Mutations in a nanobody directed at an archaeal winged helix protein

The target is an ArnR1-like winged helix-turn-helix domain-containing protein from a Candidatus Woesearchaeota archaeon.

Target sequence, possibly one domain of the protein: MKEAFKATILEFLLKKNCIGGAHTPLDRVKSCIELHSKQDKKEFEQALDELVKENWVISASKRTGKGTDTHLSLNPRTLNQISEYLRTH

Starting nanobody, numbered sequentially rather than by an antibody scheme: QVQLVESGGGLVQAGGSLRLSCGASGTFPDFDNMGWYRQASGKQRELVASIFLIRAPLYADSVKGRFTISRDNAKNTVYLQMNSLKPEDTAVYYCKAIGDTTEGVERYWGQGTQVTVSS

In silico complex, binder last:
């Protein structure tokens, strides 16, 4: 399941062209996936953490007038690795 | 406006099969997430299966191995193949779709189709 969530995050960001300086709010990604169980939500967060740790996904906190929002984008230096991962998962 | 229309429900004997279809009409052709939910009498609506983009689908534990969700992206159509049906699968089955647009995330529900599994 965690591997499916990694592929899901990567494919969403790729489809929306969120690469490098082009990013999207994490809350928007979550709104489109719409997870229901506590276990699935936990596995989603673990999948995201792994992608950030592997340096495939850039996670940046953006300060706003209402607090801090997390934004995601694909690391352009890893696009070949991401593409190969999506072909096999 | 986008309208989701379910079909394929009905009465079937335990152990039988049904195939549900859900098609979308209107100007919102590219949903990111499509899925099936069900509500049995006196119970809360629950996820049955969903499919996000082209990824492996999510299933409720109670239907794994018996139900298969699939999607035809060219037609904005989602299917639910239901095999080895049990009386506890009796419910109204609802199609749901989620689209991500430049103006926001939109959610749509179908009107539902009754599935009744007799023993």
């Amino acid at each position: 399941m965690k591997e499916a969530f990694k592929a899901t995050i990567l494919e969403f960001l790729l489809k929306k062209n969120c690469i490098g300086g082009a990013h999207t709010p994490l809350d928007r990604v979550k709104s489109c996936i719409e997870l229901h169980s506590k276990q699935d939500k936990k596995e989603f967060e673990q999948a995201l953490d792994e992608l950030v740790k592997e340096n495939w996904v850039i996670s940046a906190s953006k300060r706003t007038g209402k607090g801090t929002d997390t934004h995601l984008s694909l690391n352009p230096r890893t696009l070949n690795q991401i593409s190969e991962y999506l072909r096999t998962h | 406006q986008v309208q989701l229309v379910e079909s394929g429900g009905g009465l079937v004997q335990a152990g039988g099969s049904l195939r549900l279809s859900c098609g979308a009409s209107g100007t919102f052709p590219d949903f990111d997430n499509m899925g099936w939910y069900r509500q049995a009498s006196g119970k809360q609506r629950e996820l049955v299966a969903s499919i996000f983009l082209i990824r492996a689908p999510l299933y409720a534990d109670s239907v794994k191995g018996r139900f298969t969700i699939s999607r035809d992206n060219a037609k904005n159509t989602v299917y639910l193949q239901m095999n080895s049906l049990k009386p506890e699968d009796t419910a109204v089955y609802y199609c749901k779709a989620i689209g991500d647009t430049t103006e926001g995330v939109e959610r749509y529900w179908g009107q539902g189709t009754q599935v009744t599994v007799s023993s």

All structures and effects on binding described here are computed, not measured, and may be mistaken.

The first trial, F52Y/D100E, leaves predicted binding essentially unchanged. In the binder's CDR2, Tyr52 lies against the same target residues as Phe52 did: Thr8, Phe12, Cys32 and Ile33. In CDR3, Glu100 preserves the salt bridges of Asp100 to target Lys16 and Arg28. A few contacts shift around target Ser31 and Cys32, but the aromatic ring and the negative charge both survive, which may be why the pair is tolerated. The starting design remains the running best.

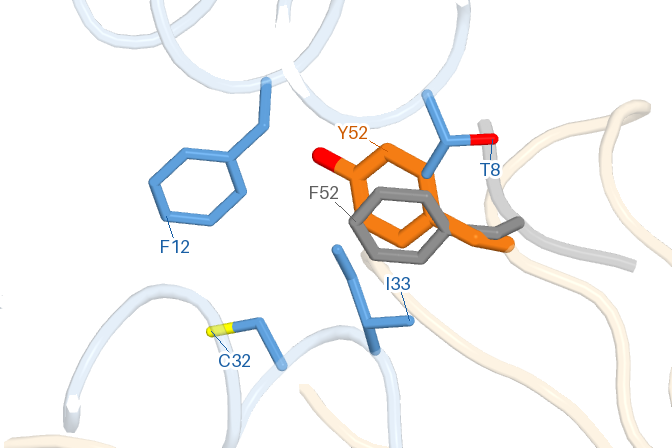
F52Y beside target Thr8, Phe12, Cys32 and Ile33, with the old side chain in gray, the new one in orange and target residues in blue. The close-ups each come from a single predicted structure, whose polar contacts are dashed; the description keeps to bonds found in a majority of the models.

With F52G/G104S, computed binding goes down sharply, and the binder can no longer be placed reliably on the target. Glycine at 52 removes a side chain that covered a largely nonpolar patch, whereas Gly104 in CDR3 only grazed target Arg28. The missing ring is the more obvious suspect, but serine could also restrict the shape of CDR3, and the trial cannot separate the two. Neither mutation is kept.

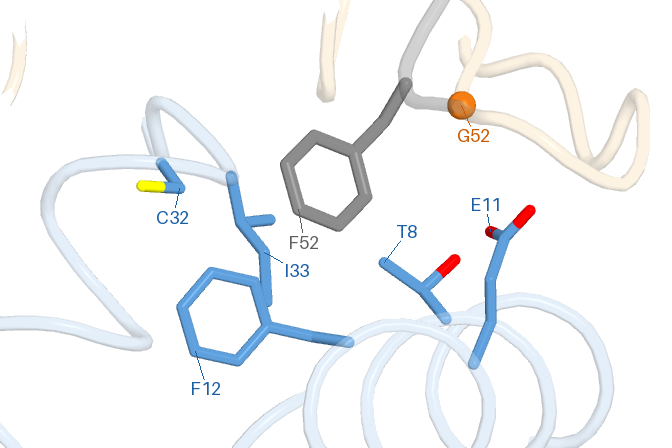
F52G with target Thr8, Glu11, Phe12, Cys32 and Ile33.

The pair D32E/E106L is predicted to strengthen binding and becomes the running best. Asp32 in the binder's CDR1 formed salt bridges with Lys15 and Lys16 on a target helix. Glu32 retains them and, being one methylene longer, also rests against target Phe12. Binder position 106 has no lasting contact with the target as either glutamate or leucine. The contacts therefore point to Glu32, although this trial alone cannot apportion the gain.

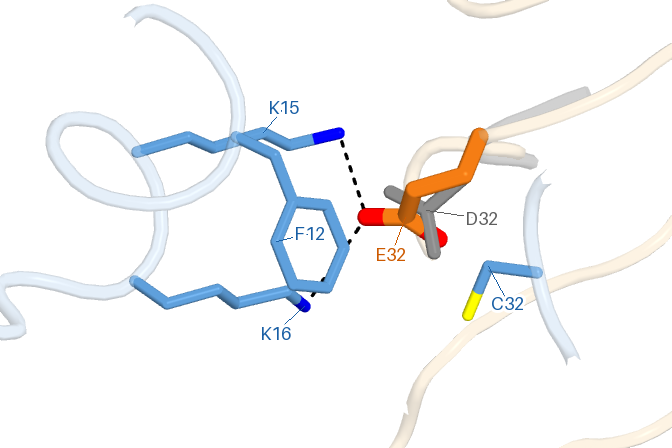
D32E with target Phe12, Lys15, Lys16 and Cys32.

L53W/K96N is predicted to bind much worse. Binder Leu53, in CDR2, lay against target Glu11. The larger tryptophan also reaches target Leu14 and Lys15 and makes a backbone hydrogen bond to Glu11, but the binder settles in a different position. In CDR3, Asn96 cannot reproduce the salt bridge from Lys96 to target Glu34. Binder Asn33 also loses its hydrogen bonds to the backbone of target Cys32 and Ile33, and binder Tyr37 loses its bond to Glu34. The new contacts apparently do not repay these losses, and the pair is discarded.

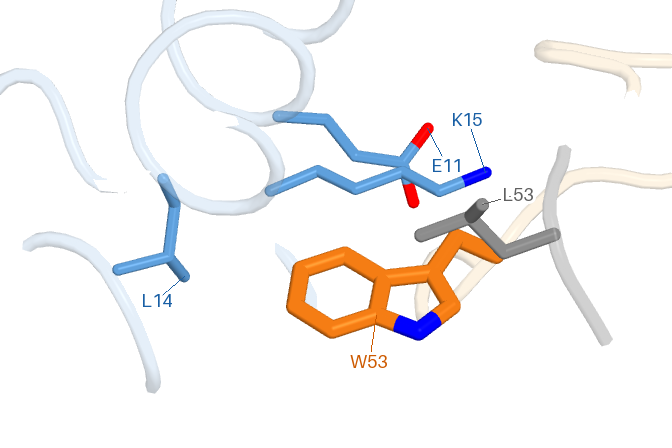
L53W with target Glu11, Leu14 and Lys15, the old binder laid onto the new pose.

Predicted binding is about the same after L53M. Methionine lies against target Glu11 just as leucine did, suggesting that either medium-sized nonpolar side chain can serve here. The running best keeps Leu53.

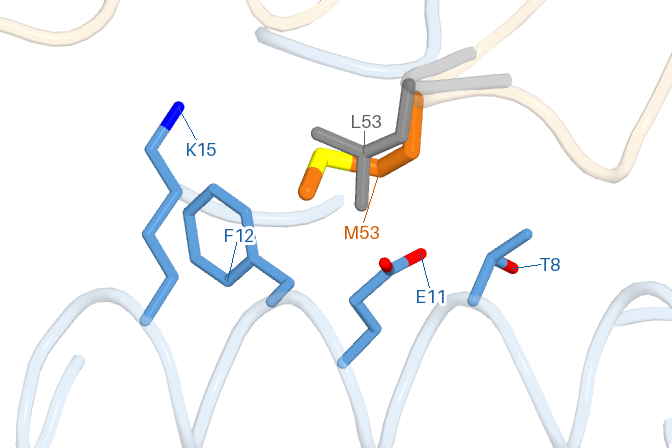
L53M with target Thr8, Glu11, Phe12 and Lys15.

L58H/K96N greatly reduces predicted binding. Binder Leu58, in CDR2, touched target Met1, while histidine instead meets target His36 and hydrogen bonds to Asp40. Asn96 only brushes target Glu34, so that salt bridge is again missing. Elsewhere, binder Ser50 gains a hydrogen bond to target His36 as binder Tyr37 loses one. Neither mutation is retained. The two large losses that share K96N suggest that Glu34 needs a positive partner at 96, though each includes a second mutation that may contribute.

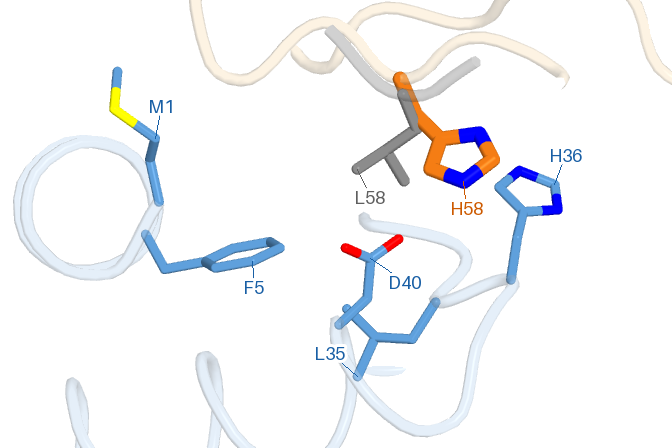
L58H with target Met1, Phe5, Leu35, His36 and Asp40.

On its own, R107H is predicted to weaken binding and is not kept. Arg107, in the binder's CDR3, made another salt bridge to target Glu34 and a hydrogen bond to the backbone of target Ser31. Histidine, shorter and mostly uncharged at neutral pH, makes neither and has only marginal contact with Glu34. A salt bridge between binder Asp30 and target Lys15 also disappears.

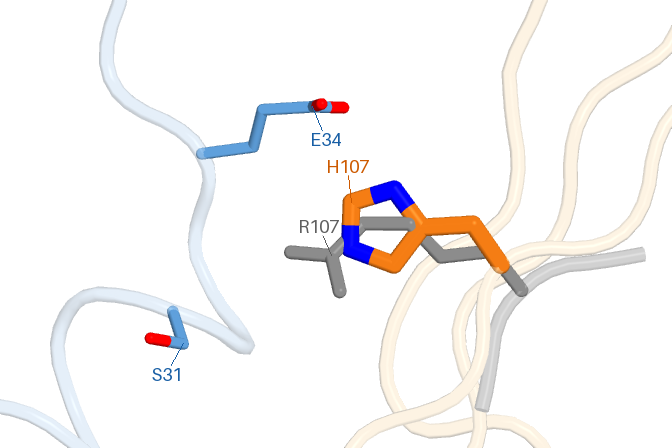
R107H with target Ser31 and Glu34.

R107K makes no appreciable difference to computed binding. Lysine keeps the salt bridge to target Glu34 but gives up the hydrogen bond to Ser31, and binder Asp30 again loses its bridge to target Lys15. Since histidine shared those two losses, the comparison suggests that what matters at 107 is a positive charge long enough to reach Glu34. Arg107 stays in the running best.

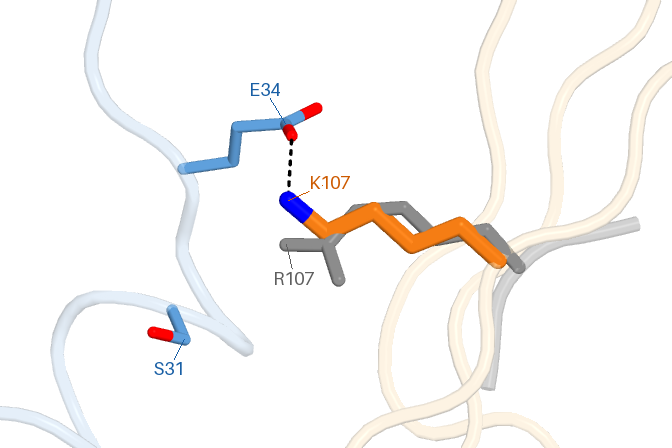
R107K with target Ser31 and Glu34.

Computed binding goes down with L58K/R107K. Binder Lys107 behaves as before, and Lys58 exchanges leucine's contact with target Met1 for a salt bridge to Asp40. Because R107K alone was neutral, L58K is the likely cause. As in the His58 design, the contact between binder Ala56 and target Phe5 is lost, although it also vanished with R107K alone and so does not explain the drop. A new salt bridge may simply fail to cover the cost of stripping water from charged groups beside a nonpolar surface. The pair is set aside.

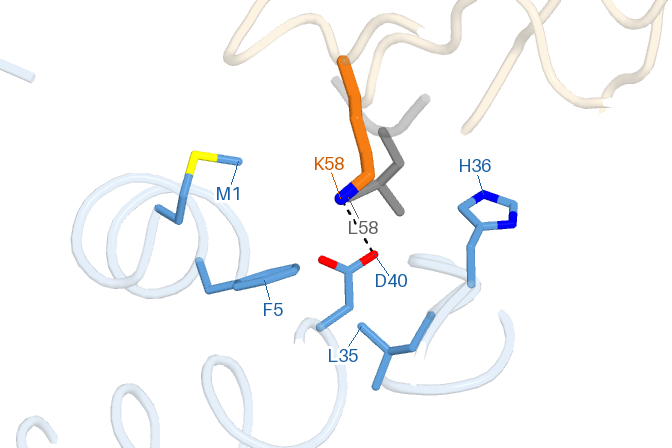
L58K with target Met1, Phe5, Leu35, His36 and Asp40.

The single mutation E32S is predicted to weaken binding severely. Serine is short and neutral, so this binder position loses both the salt bridges to target Lys15 and Lys16 and the contact with Phe12, leaving only a faint touch on target Cys32. The neighbouring lysines appear to call for an acidic partner here, and Glu32 is retained.

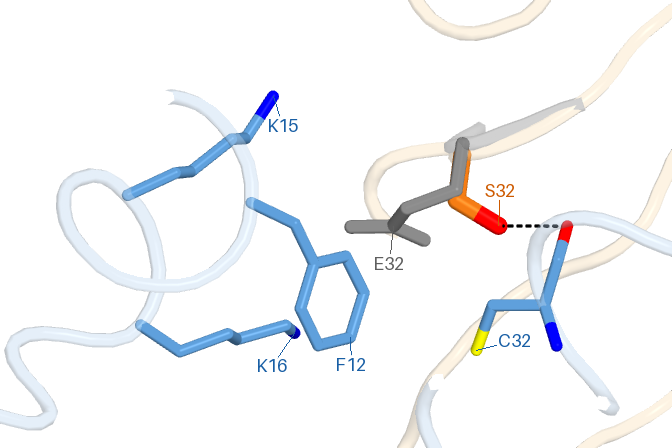
E32S with target Phe12, Lys15, Lys16 and Cys32.

E32D/V105T is predicted to bind worse than the running best. Binder Asp32 still pairs with target Lys15 and Lys16 but falls short of Phe12. In CDR3, Val105 sat against target Ser31 and Cys32, whereas the more polar threonine only skims Arg28 and Cys32. The bridge from binder Asp30 to Lys15 goes as well. Both mutations give up close packing, so either could be responsible, and neither is carried forward.

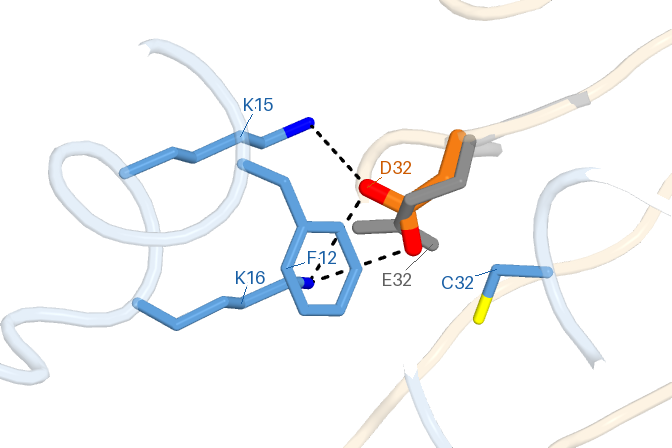
E32D with target Phe12, Lys15, Lys16 and Cys32.

Predicted binding is reduced by F31Y/E32D, which is also discarded. Binder residue 31, in CDR1, is at the fringe of target Lys15 whether it is phenylalanine or tyrosine, while Asp32 once more keeps the salt bridges and misses target Phe12. Aspartate is never isolated in these comparisons, but together they suggest an order for position 32: glutamate offers charge and reach, aspartate charge alone, and serine neither.

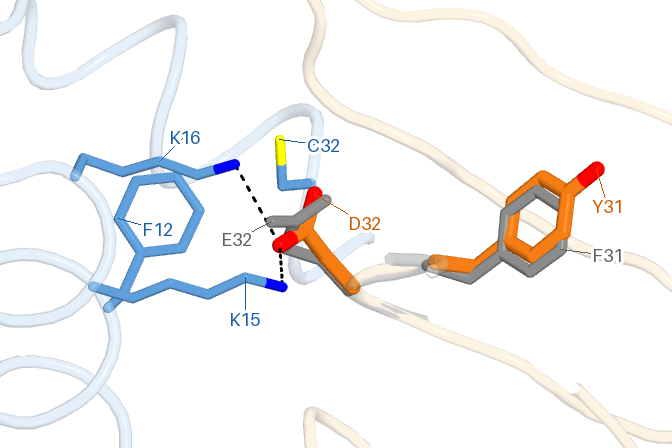
E32D and F31Y with target Phe12, Lys15, Lys16 and Cys32.

With F52I, computed binding goes up, and the mutation joins D32E/E106L in the running best. Binder Ile52 keeps the contacts with target Thr8 and Ile33 but drops those the ring made with Phe12 and Cys32. A shorter list of contacts does not in itself explain a gain. One possibility is that a compact, branched side chain fits between the target helices more comfortably than a ring. That would be consistent with tyrosine resembling phenylalanine and with glycine leaving the space empty.

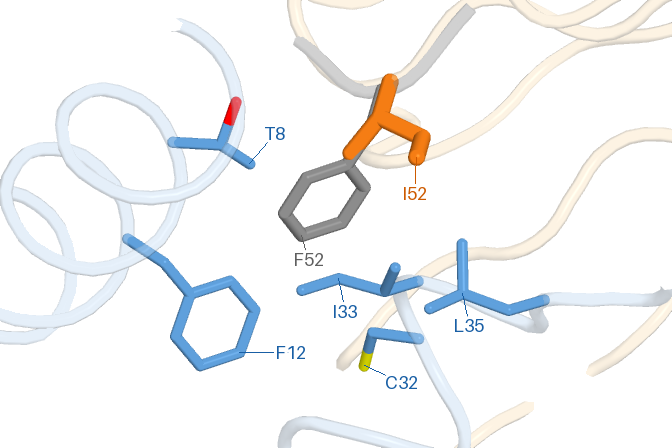
F52I with target Thr8, Phe12, Cys32, Ile33 and Leu35.

R55G lowers predicted binding. Arg55, in the binder's CDR2, ran along target Ala7 and Glu11, formed a salt bridge with Glu11 and hydrogen bonded to the backbone of His89 at the target's C-terminus. Glycine supplies none of this and merely approaches target Thr8. Binder Ile54 picks up a contact with Glu11, but it cannot pair with the charge, which probably accounts for part of the loss. Arg55 is kept.

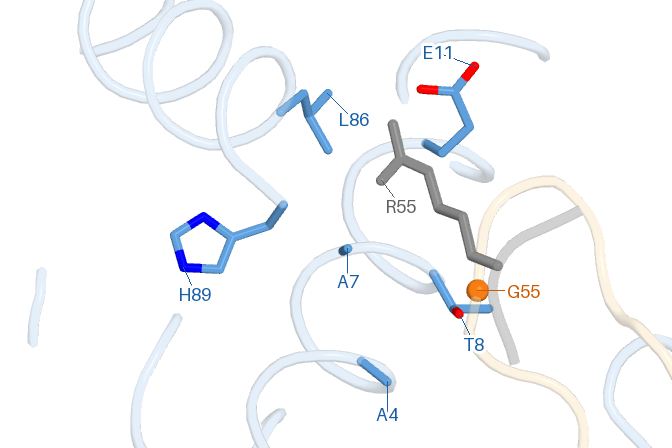
R55G with target Ala4, Ala7, Thr8, Glu11, Leu86 and His89.

After T102P, predicted binding is effectively unchanged. Neither threonine nor proline at this position in the binder's CDR3 makes a persistent contact with the target. The loop seems to accept the more rigid residue without benefiting from it, and the running best stands.

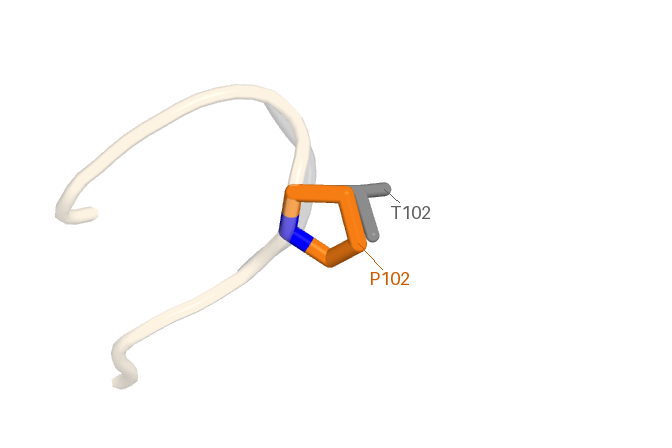
T102P, with no target residue close enough to be drawn.

The pair D30E/G104P is predicted to weaken binding and is not adopted. In CDR1, Glu30 forms the same salt bridge with target Lys15 as Asp30 did. Pro104 loses glycine's slight contact with target Arg28, and the surrounding CDR3 contacts reorganize. The backbone hydrogen bond to Arg28 passes from binder Thr101 to Thr102, while binder Glu103 gains a salt bridge to that arginine and Val105 moves against it. Despite these additions, proline may hold the loop in a less suitable shape.

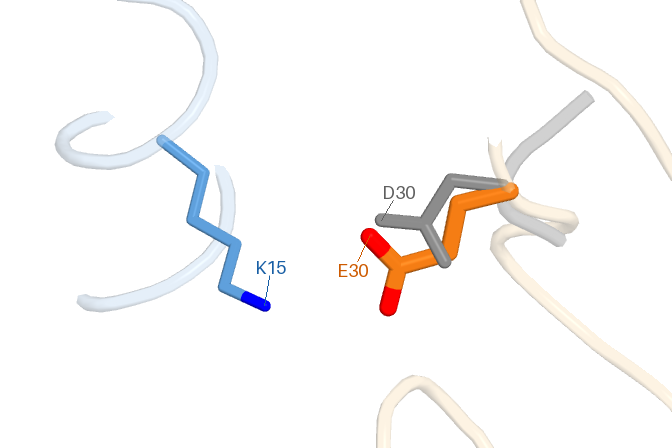
D30E with target Lys15, in the design that also carries G104P.

Taken alone, D30E neither improves nor reduces predicted binding appreciably, and the running best keeps Asp30. Either acid at this binder position reaches target Lys15, so extra length brings no evident advantage. This points to G104P as the source of the preceding loss. It also leaves open that G104S contributed earlier, since the loop may depend on glycine's backbone freedom.

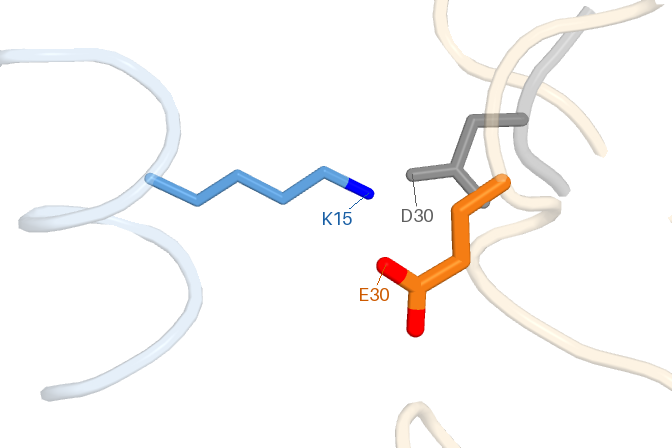
D30E alone, with target Lys15.

Predicted binding is improved by A56L, which enters the running best. In the binder's CDR2, Ala56 now made only glancing contact with target Ala4 and Thr8. Leucine extends far enough to sit against Phe5 and Thr8 on the target's N-terminal helix, and covering this largely nonpolar surface is the likely benefit. Nearby contacts adjust: binder Arg55 leans on Thr8 instead of Glu11 while keeping its salt bridge, and binder Leu58 leaves target Met1. Binder Asp30 also gains a close contact with Lys15.

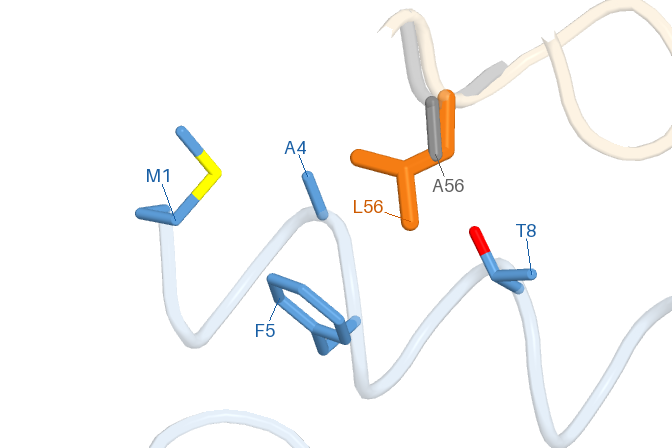
A56L with target Met1, Ala4, Phe5 and Thr8.

F28I leaves computed binding where it was. This residue in the binder's CDR1 does not engage the target consistently as either phenylalanine or isoleucine, so the exchange has little to act on, and it is not carried forward.

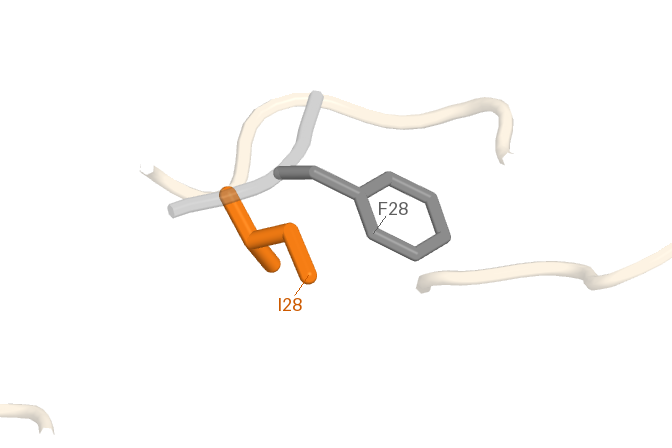
F28I, with no target residue near enough to be shown.

The best design overall carries D32E/F52I/A56L/E106L. It is predicted to bind far better than the starting nanobody, and its interface is modelled with confidence.

Final sequence: QVQLVESGGGLVQAGGSLRLSCGASGTFPDFENMGWYRQASGKQRELVASIILIRLPLYADSVKGRFTISRDNAKNTVYLQMNSLKPEDTAVYYCKAIGDTTEGVLRYWGQGTQVTVSS

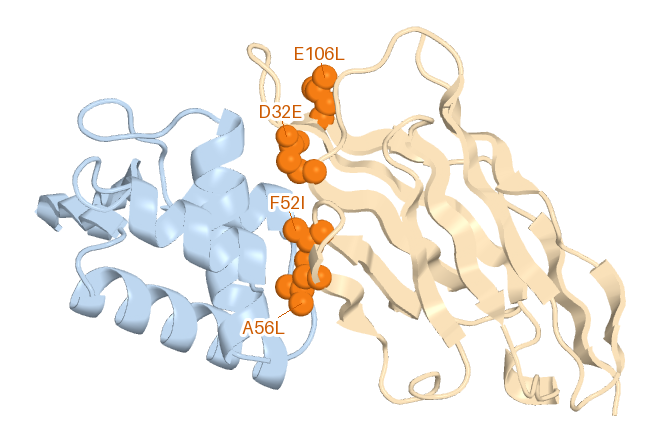
The whole final complex, with the target in pale blue, the binder in pale orange and the side chains that differ from the start as orange spheres.

The predictions favor a binder that matches the target's charges and fills the nonpolar surface between them. Target Lys15, Lys16 and Arg28 are met by acids at binder positions 30, 32 and 100. Glutamate is preferred at 32, where it also reaches Phe12, while either acid appears acceptable at 30 and 100. Target Glu34 is best served by long, positive side chains, with lysine at 96 and arginine or lysine at 107, and target Glu11 by Arg55. Around target Phe5, Thr8, Phe12 and Ile33, the favored binder residues are medium-sized and nonpolar: isoleucine at 52, leucine or methionine at 53 and leucine at 56. Binder Asn33, Tyr37, Leu47 and Ile98 complete the interface along the target stretch from Cys32 to His36, although none of them was varied.

The predictions argue against removing the charge at binder positions 32, 55 or 107, and probably at 96, and against lysine at 58 or proline at 104. Glycine at 52, tryptophan at 53, histidine at 58 and threonine at 105 are also suspect, though each appears only alongside another unfavorable candidate. Mutations at 28 and 102, away from the target, offer no computed gain, and Leu106 has no demonstrated role. Additional contacts are not enough in themselves, since several designs gain hydrogen bonds or salt bridges and are still predicted to bind worse. The favored changes keep the existing charge pairs and adjust side-chain size and shape against the target's helices.